The target is a STAS domain-containing protein from Crossiella.

Target sequence: MNSATPQDHTPTAAGAAPMTVTVVSHPEGVVLTLVGEVDMLTTPDLRKTLKEVLSTEPPVIVLDLTEVDFFGSSGLAALAETHQQAGRTDLRVVTTSAAVLRPLHVTALDRLIGVFPTVTAALEAPV

Starting nanobody, numbered sequentially along the chain: QVQLQESGGGLVQAGGSLRLSCAASGTPISSYDAGWYRQAPGKERELVAGIFDGGVPVYADSVKSRFTISRDNAKNTVYLQMNSLKPEDTAVYYCAAFDIDRDIVAYWGQGTQVTVSS

A model of the two together, with the target as the first chain:
């Protein structure tokens, strides 16, 4: 049984955000699933959640971006920050979307952060 | 109209230091994520360091703790401080500016040679 308690990341009614984050623990690591857009408005919540998860020192963090339809410069900065702070934790990204793949490729972040087509592949990959 | 010009390369003994500069003209460098790449003869060009929104750096494992990327917006310049240089750091170093909205490298510099002798 995983020990993660999904906190309600649903924004308040006054500030409804276009992104949701779900956190699920697995024996192999922690999976964060995002739905929506990753931009200047939504990235602070993503960064906060990543920092909280990283503080538990899991062997792997899987960031599932399958349902993300926009991933801009602020999202790239969040990945870079998490990668730099990861210590022994391996940050992995799941996506098949060109909207996410192209910025990762252009900046070469995909050479530093593993990118996978599915959550299963990301969890099964060796550390 | 937009140009990136690298400087600061040269010959240095192993263990030494160099600081590379990438001066941008025709655009504010702060409008872009930026990076330093290097290419040794017969090898692929590889990312050395990047600097992202908010000044967030990233480094290739081979240079982590020895190199520091920084940006001075007032001088419109990105720097790479290279300490504890090794012969395997010998390469042409290139500055790049990324246009994330268009998913391209908007500009490359012409490169500056770094040679580390043992």

All structures and binding effects described here were computed, and none was measured.

The first variant combined the nanobody substitutions D33E and F52L. D33 in CDR1 hydrogen-bonded to target S73, while F52 in CDR2 lay against target L76, A77, A80, T107 and L109. Predicted binding was weaker. E33 kept the hydrogen bond, but L52 reached only L76 and A77. Leucine probably covered this largely hydrophobic patch less well than a ring, though neither substitution was tested alone.

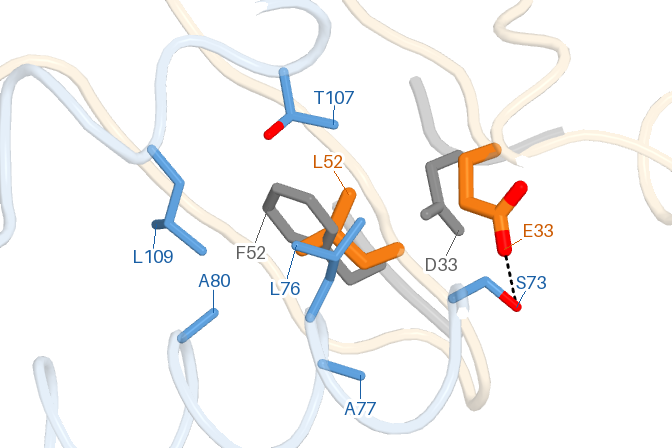
F52L and D33E near target S73, L76, A77, A80, T107 and L109, with old side chains gray, new ones orange and target residues blue. Only one of the repeated predictions is pictured each time, with dashes for its possible hydrogen bonds; a bond that most other predictions lack is treated as absent in the text.

D103G removed a CDR3 side chain that formed a salt bridge with target R102. Predicted binding was essentially unchanged. Glycine only grazed the target, while framework E44 gained a salt bridge to target R111, which may have offset the loss.

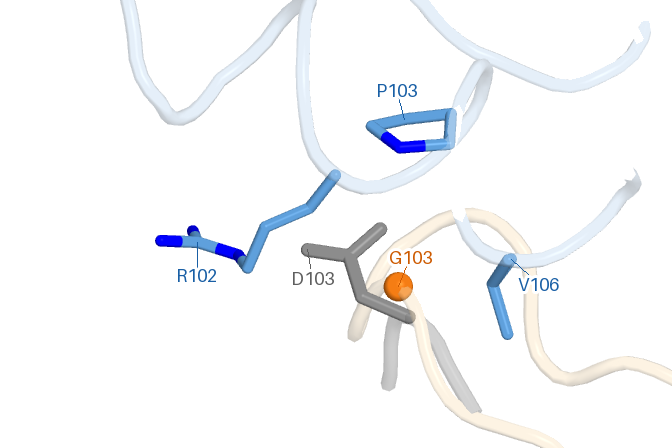
D103G beside target R102, P103 and V106.

Next came D53T with F98I. D53 in CDR2 touched target S73, and F98 in CDR3 rested on target V106 and T107. Again, predicted binding hardly moved. I98 kept both partners, T53 drew back from S73, and nanobody F52 lost target T107 and L109. The two substitutions could have been individually neutral or could have cancelled out.

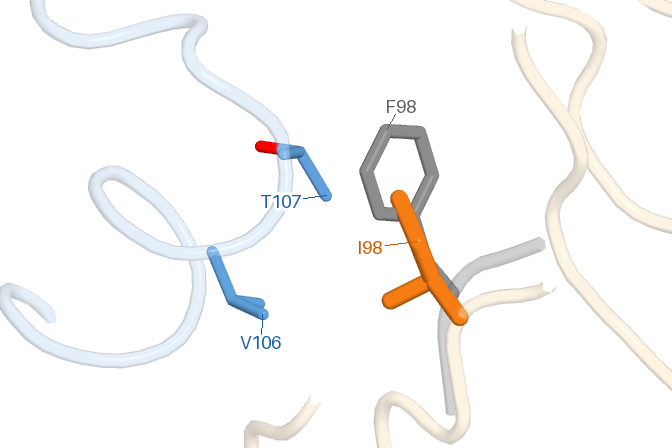
F98I beside target V106 and T107.

F98I was then tried alone, replacing the same ring over target V106 and T107. It was predicted to strengthen binding and became the incumbent. I98 retained only T107, but framework Y37 now leaned on that residue too, and E44 paired with target R111. The smaller side chain may have let the framework settle closer in this background. By comparison, D53T seems to have erased the benefit in the previous variant.

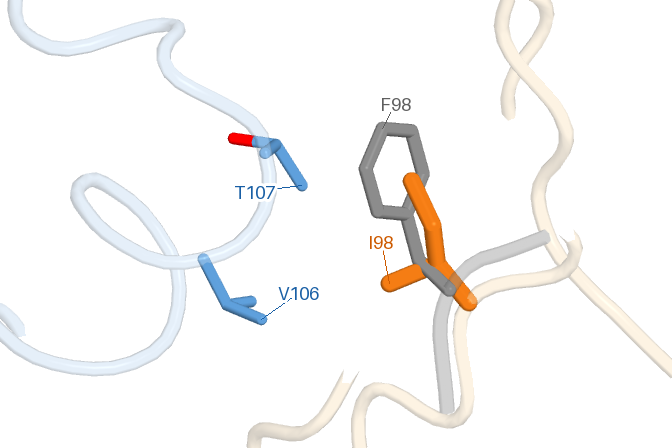
F98I with target V106 and T107.

On this incumbent, D53A was paired with D103G. D53 touched target S73, and D103 met target R102 and P103, with a salt bridge to the arginine. The pair was predicted to diminish binding sharply. Both replacements made only glancing contact, and Y37 shifted its hydrogen bond from the backbone of target T107 to that of V106. Since D103G had been tolerated earlier, suspicion fell on D53A or on the combination, including the new I98 background.

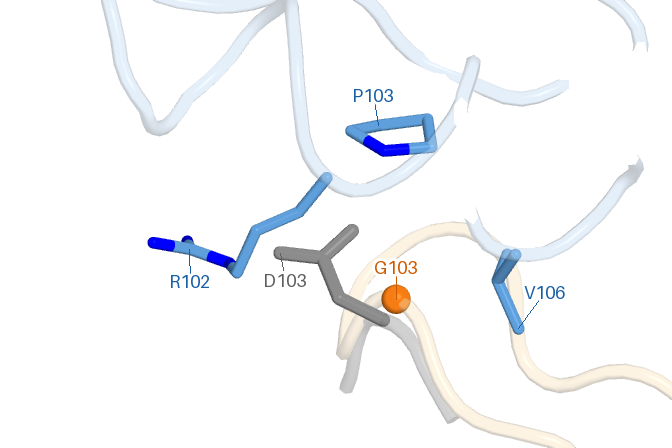
D103G near target R102, P103 and V106.

V58I enlarged a CDR2 valine that sat against target A80, Q84 and L109. Predicted binding was much weaker. I58 kept A80 and L109 and traded Q84 for H83 and L112, while Y37 lost its nonpolar contact with target T107. Isoleucine looked chemically suitable here, and the contacts did not explain so large a penalty.

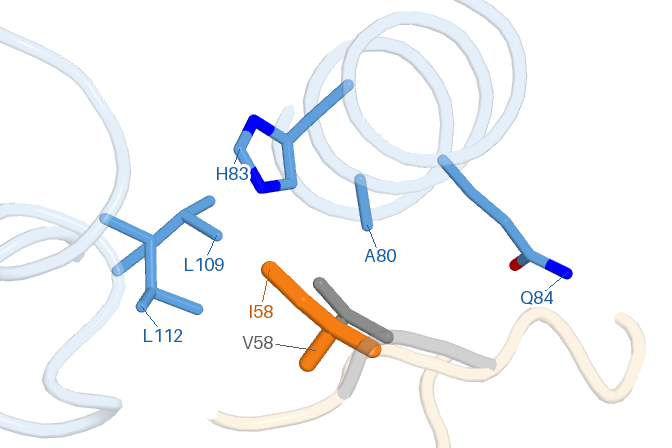
V58I among target A80, H83, Q84, L109 and L112.

Another variant joined P57T in CDR2 with I104P in CDR3. P57 only brushed target A80 and Q84, as I104 did target V106. The pair was predicted to boost binding, and both substitutions joined F98I in the incumbent. T57 stayed peripheral, whereas P104 nestled against target R102, P103 and V106. Proline restricts the backbone and may have held CDR3 in a useful shape, although a contribution from T57 could not be excluded.

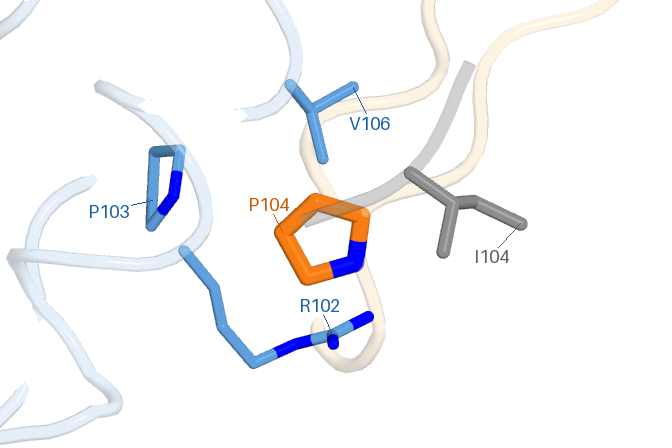
I104P by target R102, P103 and V106, with the old nanobody laid onto the new pose.

R102P and P104I followed, both in the nanobody's CDR3. Its own R102 had no stable target contact, while P104 touched target R102, P103 and V106. Predicted binding stayed about level, and the incumbent stood. I104 kept those partners and P102 found none, while the D103 salt bridge disappeared. Perhaps the new proline supplied some of the restraint that the old one had provided.

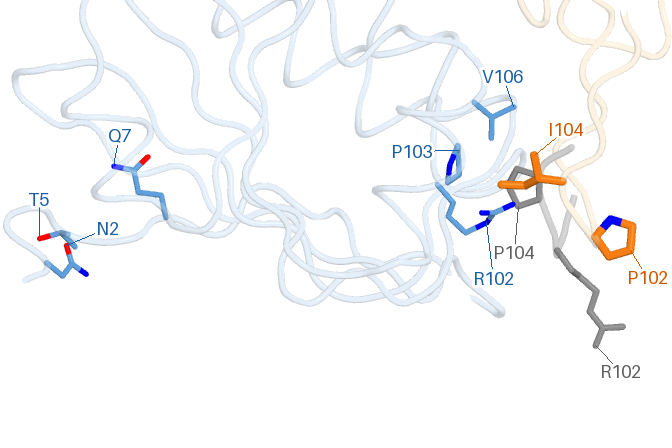
P104I and R102P, drawn with target N2, T5, Q7, R102, P103 and V106.

P104I was also combined with I100V. In CDR3, I100 lay across target G72, S73, L76 and P103, and P104 adjoined it on target R102, P103 and V106. This variant was predicted to weaken binding greatly. V100 lost P103, and I104 merely skimmed V106. Shortening one side chain while removing the proline plausibly loosened the loop's hold around target P103.

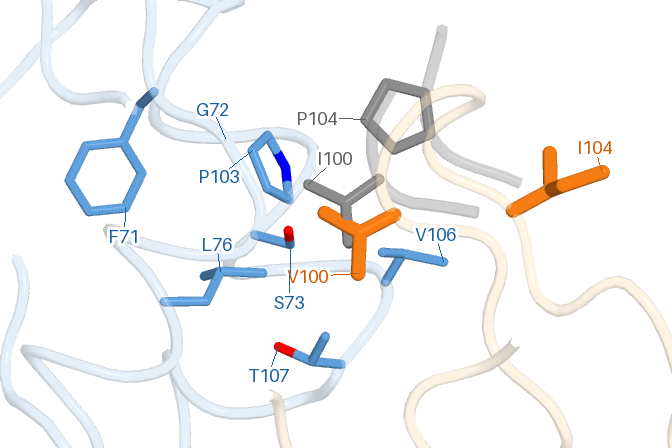
I100V and P104I near target F71, G72, S73, L76, P103, V106 and T107.

R102Y put an aromatic ring in place of the nanobody arginine that lacked a lasting partner. There was no appreciable change in predicted binding. Y102 reached target F70, but the D103 salt bridge and contacts from D53 and I98 were lost, so the gain may simply have been balanced out.

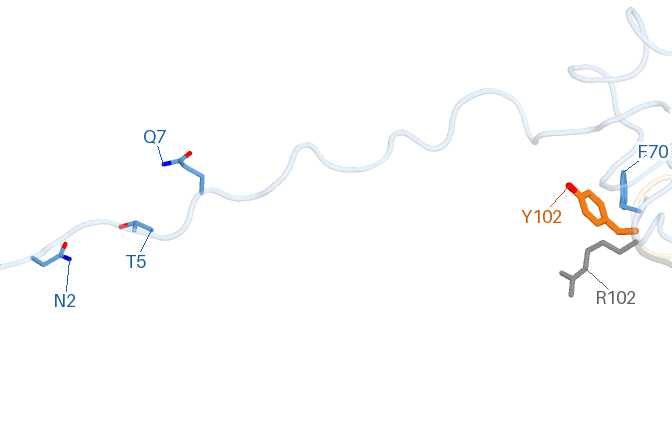
R102Y with target F70, N2, T5 and Q7.

T57D and D103S altered a threonine that grazed target Q84 and the aspartate paired with target R102. Predicted binding fell steeply. D57 remained marginal, S103 had no steady partner, and D33 lost its hydrogen bond to target S73. The salt bridge had been dispensable in other variants, so the new charge at 57 or the combination was a likelier cause than that loss alone.

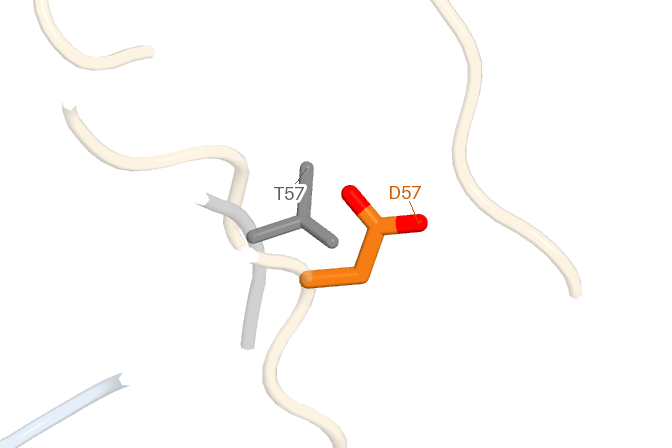
T57D, with no target residue close enough to be drawn.

F52W came with T57L. F52 covered target L76, A77, A80 and T107, while T57 sat at the fringe by target Q84. Predicted binding was comparable to the incumbent's. W52 added target L109 and L57 stayed peripheral, but framework L47 lost target A108 and L112. The larger ring apparently fitted, possibly at its neighbors' expense.

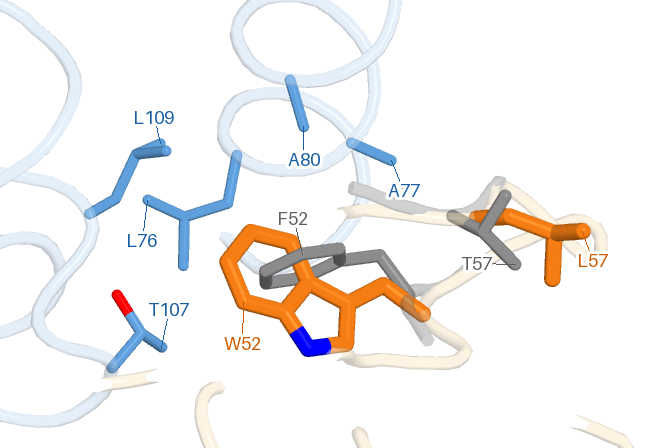
F52W and T57L, drawn with target L76, A77, A80, T107 and L109.

D103Y replaced the salt-bridging partner of target R102 with a bulky neutral residue. This left predicted binding much as it was. Y103 made only faint contact with the arginine, further suggesting that the charge pair contributed little.

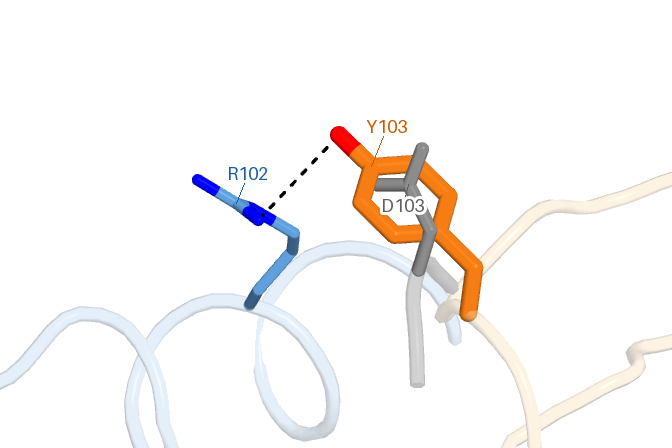
D103Y beside target R102.

I100V was tried with R102P, changing the isoleucine on target G72, S73, L76 and P103 and the unengaged nanobody arginine. The effect on predicted binding was negligible. With P104 still present, V100 kept all those contacts, while P102 stayed off the target. Valine was evidently adequate in this loop, so the earlier drop probably depended on also losing P104.

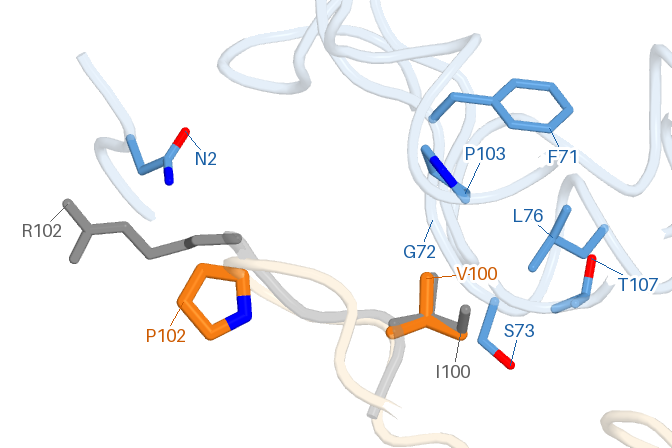
I100V and R102P with target N2, F71, G72, S73, L76, P103 and T107.

V58I was revisited together with I98F, which restored the original ring. V58 touched target A80, Q84 and L109, and I98 touched target V106 and T107. Predicted binding was stronger, making this the incumbent. I58 contacted A80, H83, L109 and L112, just as in its earlier variant, and F98 kept V106 and T107. Nanobody D101 reached target F70, while the D103 salt bridge vanished. The reversal for V58I suggested that its value depended on its companions, whether F98, T57, P104 or some combination.

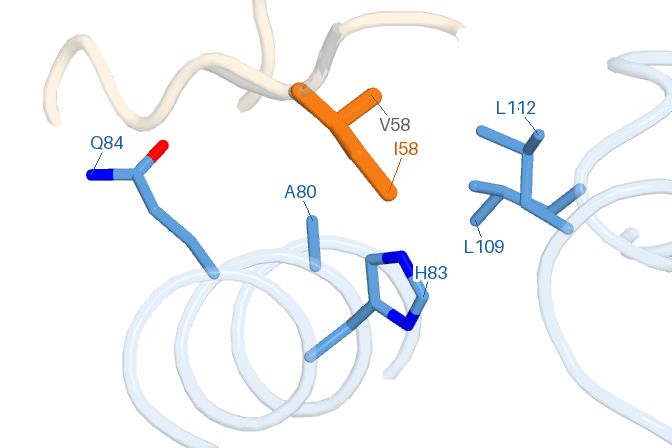
V58I beside target A80, H83, Q84, L109 and L112.

That variant was the best overall. It carried P57T, V58I and I104P relative to the start, with much stronger predicted binding and a confidently modelled interface.

Final sequence: QVQLQESGGGLVQAGGSLRLSCAASGTPISSYDAGWYRQAPGKERELVAGIFDGGVTIYADSVKSRFTISRDNAKNTVYLQMNSLKPEDTAVYYCAAFDIDRDPVAYWGQGTQVTVSS

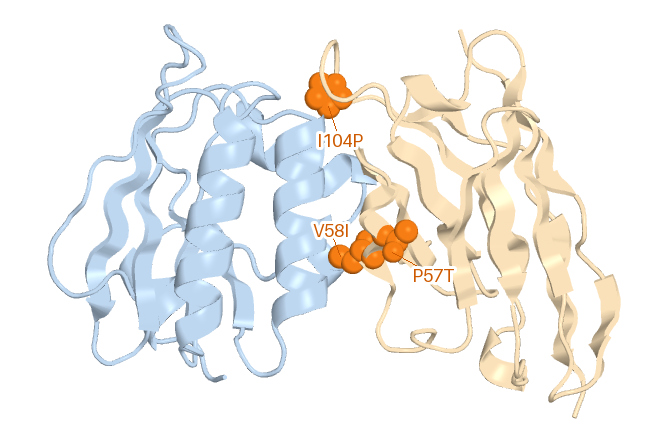
The final complex, with the target pale blue, the nanobody pale orange and side chains that differ from the start as orange spheres.

For this target, the predictions favored hydrophobic coverage of its helical face. That meant an aromatic residue at nanobody position 52 over target L76, A77 and A80, with V56 alongside, and isoleucine or valine at 100 against target G72, S73, L76 and P103. Positions 58 and 98 were best chosen together: with T57 and P104 present, I58 and F98 did best, covering target L109 and L112 and target V106 and T107, respectively. Proline was favored at 104, beside target R102 and P103. Framework Y37 and L47 supported this core at target T107, A108 and L112, while D33 and D101 hydrogen-bonded to target S73.

Nanobody positions 102 and 103 tolerated several substitutions, and the salt bridge to target R102 appeared optional. The predictions argued against V58I alongside P57, I98 and I104, and against the pairs D33E with F52L, D53A with D103G, T57D with D103S, and I100V with P104I. Added contacts alone were a poor guide to predicted binding, so each substitution needed judging in the background that would carry it.